Substitutions in a minibinder against a Desulfovibrio helix-turn-helix protein

A tyrosine sits on one helix of the target, among leucines and lysines, offering both a ring to pack against and a hydroxyl for hydrogen bonding. It belongs to a largely helical site on a helix-turn-helix domain-containing protein from Desulfovibrio, and the starting design against that site was a 71-residue minibinder. All structures and binding outcomes here were computed by a predictive model, and none was measured experimentally.

Target sequence: MEIAFPEAYARILEATGCDGQADLAQELGIPQALISDSRRRGEIRAEILLALLEQFAFAPHWICTGEGQRHFNALDQLQKINGYLKEKLENARSRFVSTQAHEGGSNE

Starting binder sequence: SEEELRHFEAVVILFLRRRLAKLKEYGVDVEGYLEELKEEIKENAKSYEDIQELAKEAIDPIIDDLVRRLQ

In silico complex, binder last:
């Protein structure tokens, strides 16, 4: 991956329509330092991959390598995980509220 | 491919780490659960759908742990 990083960065800029590091950071809503660190290390940080997936539906593998489908259905899978997590947290919150209310009332 | 699964795995783990970060304030060992999930993915996932299902399965014990600590 290190030897291909300049190509990955160029791919990101072209695909997002950004004109450079500062523009990309603003577009993705991430600190510019994350992009600087990625460029310094020659590795794409997972923070960048997640932002690109969430906002552009770009497949992490395509970002890193240029191979595979640009918009492979990774975002849909991530959204299913998110939906499940939200449901479980909401159910847990409801059970906890019910438990506390039980101290002064009913709802078992 | 294996490399493709590793790239998606990294994204999923980061996603869960961020969403579950506050659970650490209640004493839940979120990083421990996420390490177990990484191992499950490496051993058992052959597709993005497999990673999605394994992630959902990992959420259950994390939430159960949270509920136990809140009681």
């Amino acid at each position: 991956m290190e030897i291909a990083f300049p190509e990955a960065y160029a791919r990101i800029l072209e695909a997002t329509g950004c004109d450079g590091q500062a523009d990309l950071a603003q577009e993705l809503g991430i600190p510019q330092a994350l992009i600087s660190d990625s460029r310094r290390r020659g590795e794409i940080r997972a923070e960048i991959l997640l932002a690109l997936l969430e906002q552009f539906a770009f497949a992490p593998h395509w970002i890193c390598t240029g191979e595979g489908q640009r918009h492979f259905n990774a975002l849909d899978q991530l959204q299913k995980i998110n939906g499940y997590l939200k449901e479980k947290l909401e159910n847990a919150r409801s059970r906890f509220v019910s438990t506390q209310a039980h101290e002064g009332g009913s709802n078992e | 491919s294996e490399e493709e699964l590793r790239h998606f795995e990294a994204v999923v783990i980061l996603f869960l780490r961020r969403r579950l970060a506050k659970l650490k304030e209640y004493g839940v060992d979120v990083e421990g659960y996420l390490e177990e999930l990484k191992e499950e993915i490496k051993e058992n996932a052959k597709s993005y759908e497999d990673i999605q299902e394994l992630a959902k399965e990992a959420i259950d014990p994390i939430i159960d742990d949270l509920v136990r600590r809140l009681q």

The binder met the target with two helices. Its first helix laid F8, V11, V12, L14 and F15 against a mostly nonpolar surface that included the target's L50, P60, A74, L78 and I81. Its third helix ran along the target from Q77 to F96, with binder D60 hydrogen bonding to that tyrosine, Y84, and forming a salt bridge with target K88. Each variant was made from the current lead, the best design up to that point, and compared with it.

The first variant combined S1R and F8Y and was predicted to impair binding. Binder S1, at the chain's tip, had grazed target H61, whereas arginine found no steady partner. In the first helix, F8 had packed against the target's A74 and Q77. Tyrosine kept A74 and hydrogen bonded to the backbone of target L78, but neither it nor binder Q52 now packed against Q77. The added hydroxyl may have fitted poorly in this snug spot, although the two substitutions were not tested separately.

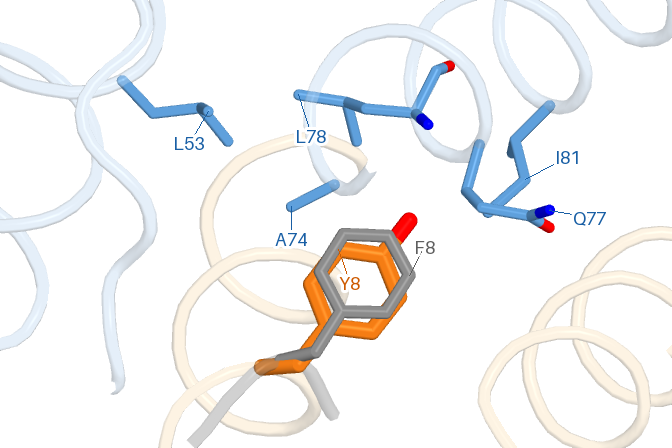
F8Y near target residues L53, A74, Q77, L78 and I81, with the old side chain in gray, the new one in orange and the target's residues in blue. These views use one predicted model apiece and draw its polar contacts as dashes; the text follows the consensus of the predictions, so the two can differ.

With L14N, predicted binding weakened. This leucine in the binder's first helix had rested on the target's A46, E47 and L50, and asparagine reached only the first two. A shorter, polar amide is a poor partner for a leucine, so lost hydrophobic packing was the likely cause.

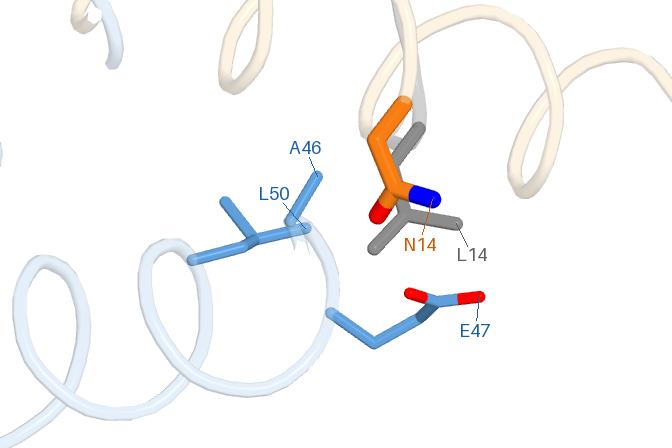
L14N beside the target's A46, E47 and L50.

D64E left predicted binding about the same. The aspartate, in the binder's third helix, had no lasting target contact, while the longer glutamate formed a salt bridge with target R95. Exposed charges are already well solvated by water, which may explain why pairing them brought no clear gain. The substitution was not kept.

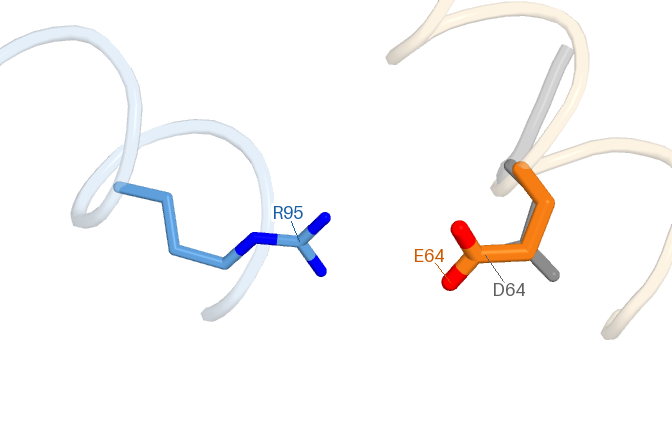
D64E with the target's R95.

L14W and K56L together were predicted to impair binding severely. Tryptophan touched the same target residues as the leucine it replaced, A46, E47 and L50. In the third helix, leucine 56 kept the lysine's contact with target Y84 and added I81, which binder F15 now touched too. These contacts did not explain the drop. Crowding by the bulky indole was one possibility, but either substitution could have been responsible.

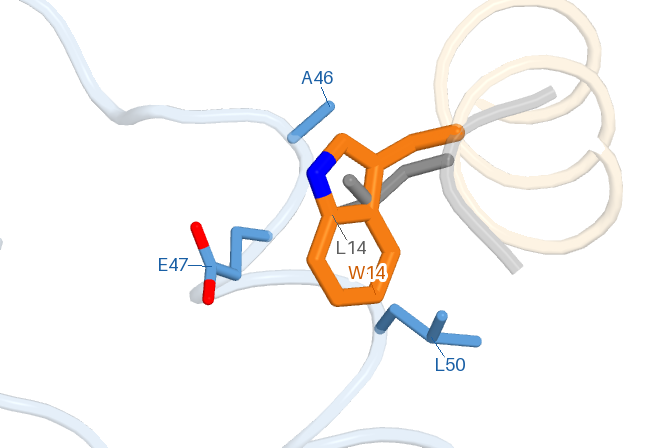
L14W against the target's A46, E47 and L50.

F8W was predicted to impair binding. Tryptophan kept the phenylalanine's contact with target A74, gave up Q77 and reached L53 and L78, while binder K56 picked up target K80. Like tyrosine, the larger ring sat differently and no longer packed on Q77, suggesting that the space suited phenylalanine and that reaching more residues did not amount to a better fit.

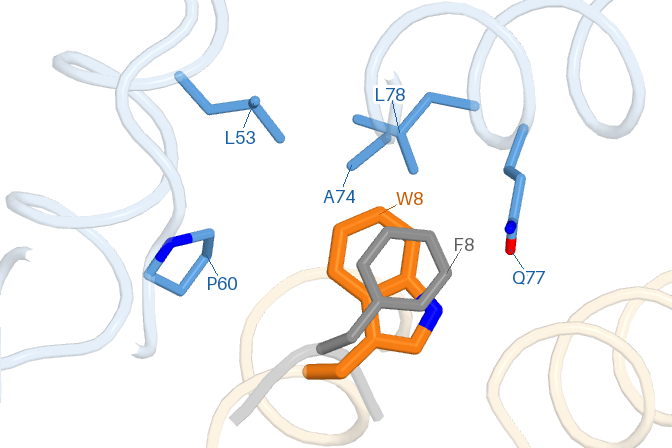
F8W among the target's L53, P60, A74, Q77 and L78.

R18V was predicted to improve binding. The arginine, one turn along the first helix from binder L14, had only brushed the target's E47 and L50. Valine packed against both and against A46. A compact nonpolar group probably covered this patch better than a long, flexible charged one, which had formed no salt bridge with E47 despite being nearby. This variant became the current lead.

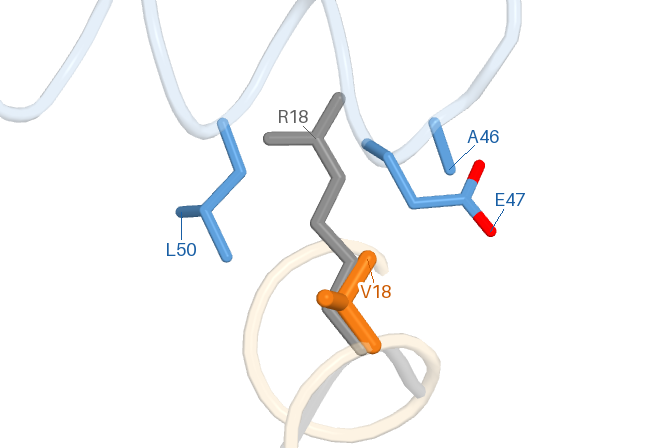
R18V by the target's A46, E47 and L50, with the old binder laid onto the new pose.

Pairing L20S with V67P caused a large loss of predicted binding. In the current lead, binder L20 packed on target L85 from the first helix, and V67 on the target's A92 and R95 from the third. The variant could not be placed reliably on the target, so its contacts were unknown. Serine removes most of a nonpolar side chain, and proline lacks the backbone hydrogen that holds a helix together; either could have done the damage.

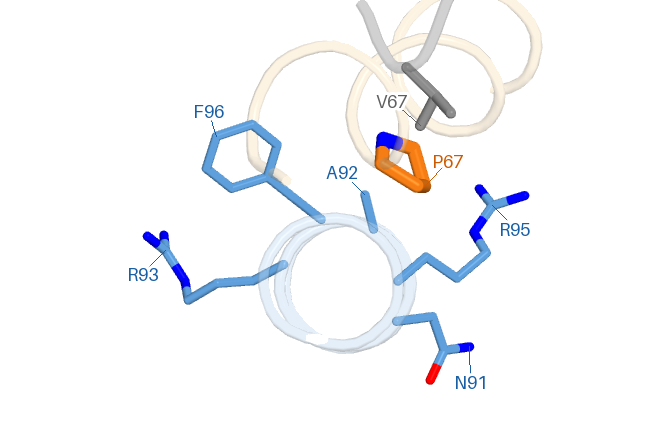
V67P near the target's A92, R95 and F96, with the variant laid onto the earlier design's pose.

Predicted binding also fell when E4R was combined with F8D. Binder E4 had only a glancing contact with target N73, and arginine made no steady one. F8 had packed on the target's F72, A74 and Q77, whereas aspartate scarcely reached F72. Nearby, binder Y48 lost its hydrogen bond to target N73 and packed on F72, and binder Q52 gained a hydrogen bond to target Q77. Trading the ring for a small charged group was the likelier cause, though it was not isolated.

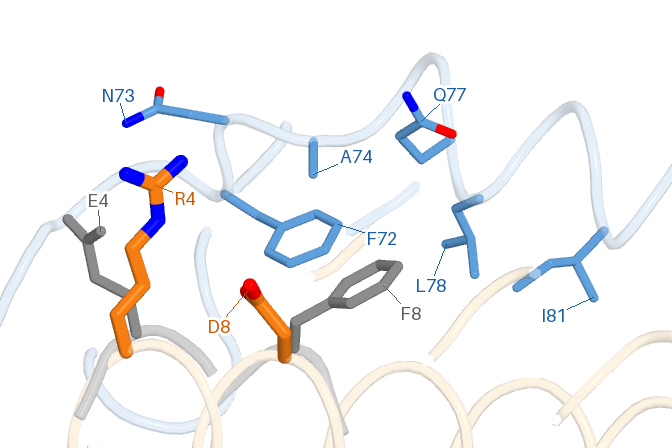
F8D and E4R, with the target's F72, N73, A74, Q77, L78 and I81.

L70I made no appreciable difference to predicted binding. Near the end of the binder's third helix, both leucine and isoleucine packed on target F96. This edge of the interface seemed indifferent to how the side chain branched, and leucine stayed.

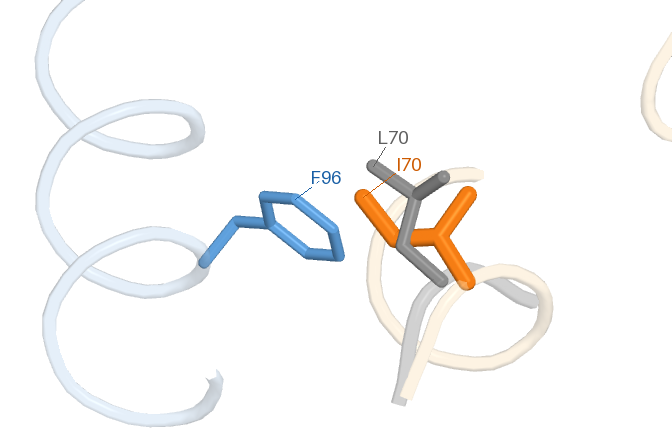
L70I next to the target's F96.

H7A was predicted to impair binding. Early in the first helix, the binder's histidine had packed on target H61, and alanine kept no stable contact with the target. Its methyl group was presumably too short to span the gap.

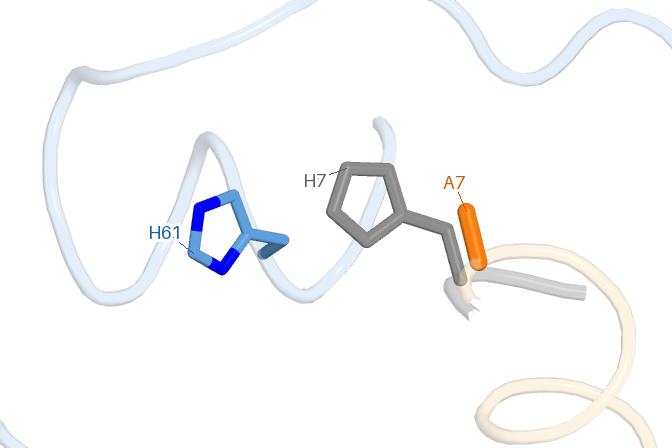
H7A opposite the target's H61.

For V12E with A55L, the model predicted far weaker binding. Binder V12 and A55 had both packed on target I81, one from each contacting helix, and the variant yielded no trustworthy arrangement of the complex. Glutamate may have brought a charge into a nonpolar enclosure, and leucine may have overfilled an alanine-sized space, but their effects could not be separated.

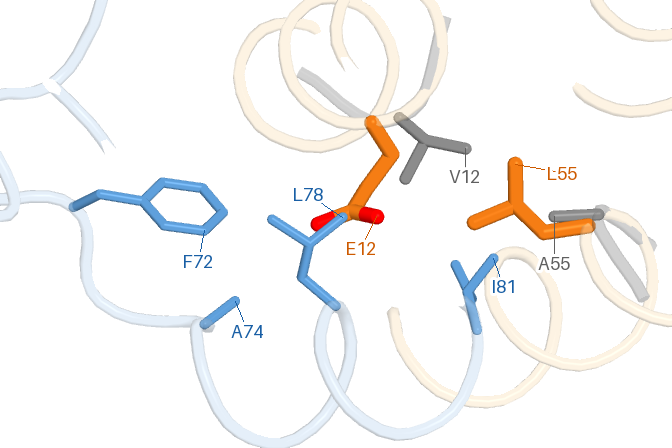
V12E and A55L near the target's F72, A74, L78 and I81, with the variant laid onto the earlier design's pose.

H7Q had a neutral effect on predicted binding. Glutamine packed on target H61 as histidine had. Taken with the alanine result, this suggested that binder position 7 needed enough length to reach its partner, but not necessarily a ring. The current lead kept its histidine.

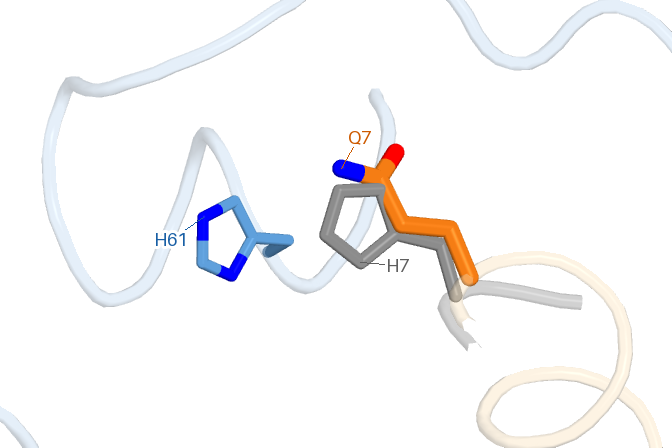
H7Q alongside the target's H61.

V11I was predicted to impair binding sharply. Both side chains packed on the target's P60, F72 and L78, so the contacts alone offered no explanation. Isoleucine is only one carbon larger than valine, and the size of the loss suggested that this first-helix position sat in a pocket with no room to spare.

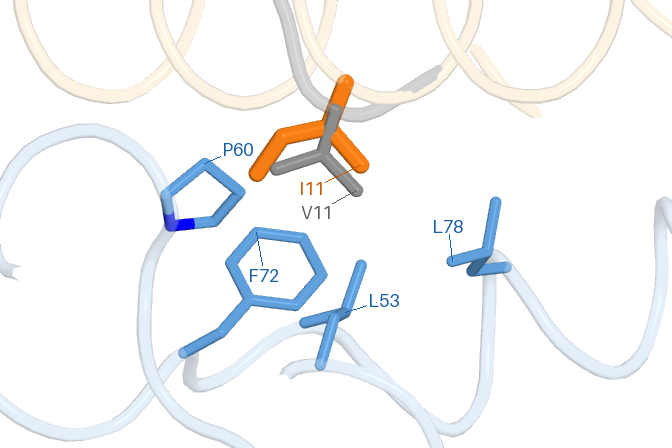
V11I among the target's L53, P60, F72 and L78.

Predicted binding was essentially unchanged by L70F, which was not adopted. Phenylalanine packed on target F96 just as leucine and isoleucine had. An aromatic partner brought no evident advantage, perhaps because this end of the binder left room for several nonpolar shapes.

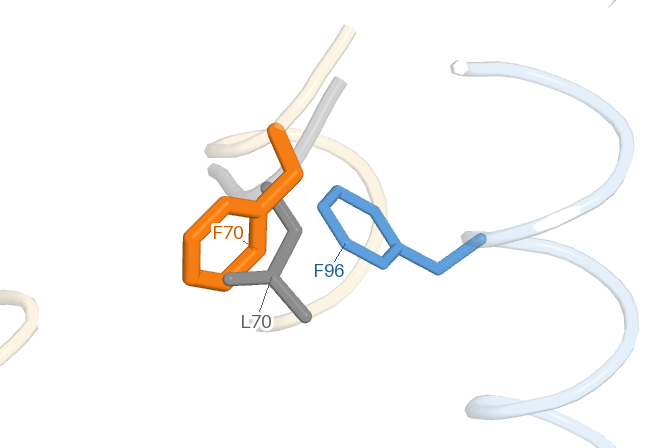
L70F next to the target's F96.

R19K and Q52R together were predicted to improve binding. In the first helix, lysine retained the arginine's salt bridge with target E54 and its packing on L85, but lost a hydrogen bond to N82. In the third, arginine retained the glutamine's packing on the target's K80 and I81 and added a hydrogen bond to Q77, despite bringing its positive charge close to K80. Binder Y48 stopped packing on Q77. The new hydrogen bond may have helped, but the gain could be assigned only to the pair. Both were carried into the current lead.

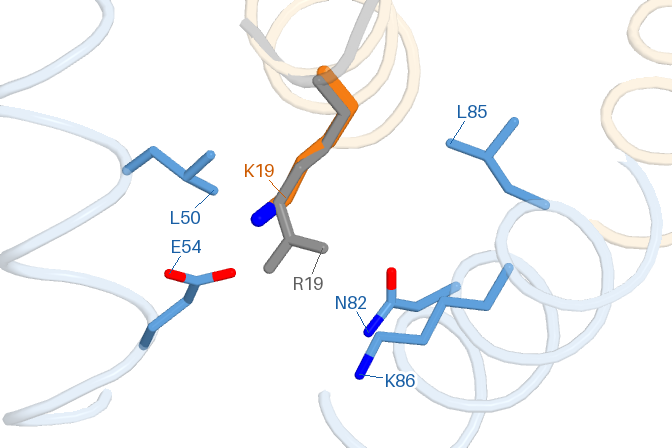
R19K with the target's L50, E54, N82, L85 and K86.

Adding K22P and K56F neither raised nor lowered predicted binding noticeably. Binder position 22, in the first helix, had no steady target contact as lysine or proline. Phenylalanine 56 extended the lysine's packing on target Y84 to K80 and I81. As with leucine there, broader contact came with no overall gain, though a partner substitution could have masked a benefit both times. Neither change was retained.

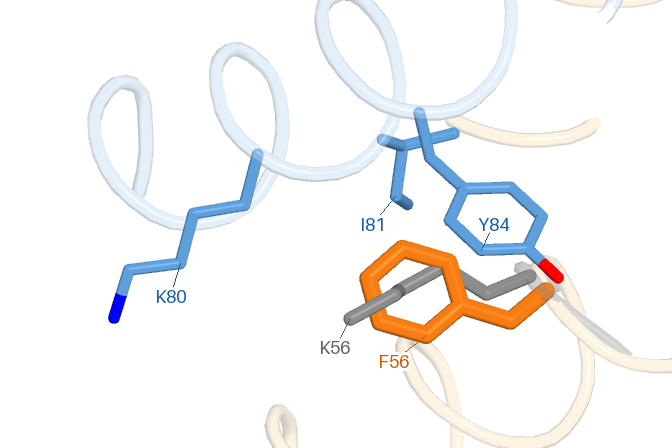
K56F against the target's K80, I81 and Y84.

E49P was predicted to impair binding greatly. The glutamate, near the start of the binder's third helix, had hydrogen bonded to target Q77, and with proline the model found no dependable binding position. Proline could not supply that bond and may also have distorted the local backbone.

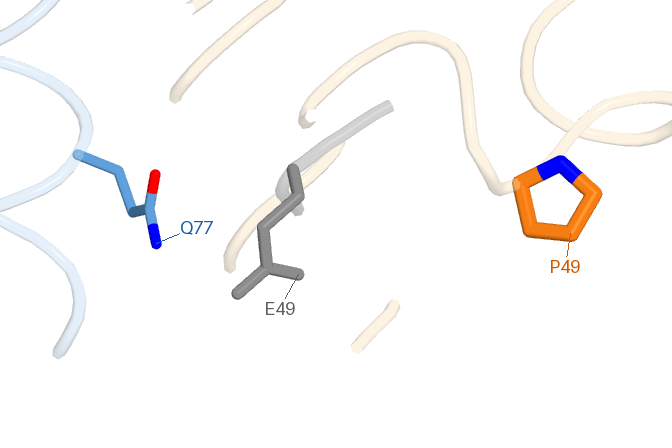
E49P near the target's Q77, with the variant laid onto the earlier design's pose.

The best design overall carried R18V, R19K and Q52R. It was predicted to bind far better than the starting design, and its interface was modelled with confidence.

Final binder sequence: SEEELRHFEAVVILFLRVKLAKLKEYGVDVEGYLEELKEEIKENAKSYEDIRELAKEAIDPIIDDLVRRLQ

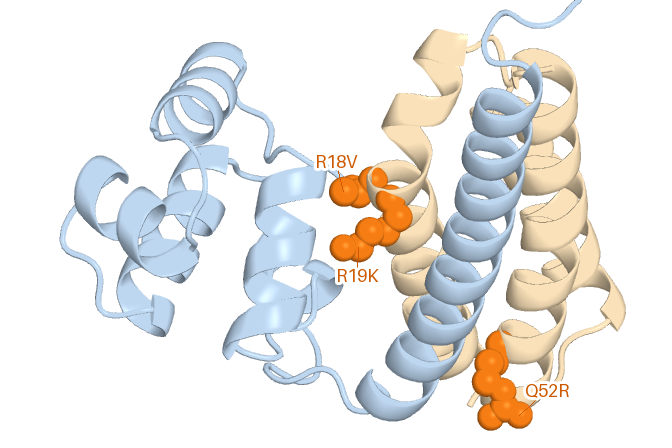
The whole final complex, with the target in pale blue, the binder in pale orange and the side chains that differ from the start as orange spheres.

For this target, the predictions favored a closely fitted nonpolar face on the binder's first helix: phenylalanine at 8 against target F72, A74 and Q77, valine at 11 against P60, F72 and L78, and leucine at 14 with valine at 18 over the patch around A46. Binder V12 and A55 flanked target I81, and binder F15, L20, I59, I63 and V67 completed the packing, though none of these was tested alone. Around that core, the predictions favored histidine or glutamine at 7 to reach target H61, lysine at 19 facing E54 together with arginine at 52 facing Q77, and glutamate at 49, also facing Q77. Binder D60, paired with target Y84 and K88, was never varied, while position 70 accepted leucine, isoleucine or phenylalanine.

The predictions argued against larger side chains at binder positions 8 and 11, polar or charged replacements in the nonpolar core, shortening position 7 to alanine, and proline at the third-helix contact positions tried. Extra contacts at the rim brought no clear predicted gain on their own, and how well a side chain fitted appeared to matter more than how many neighbors it touched.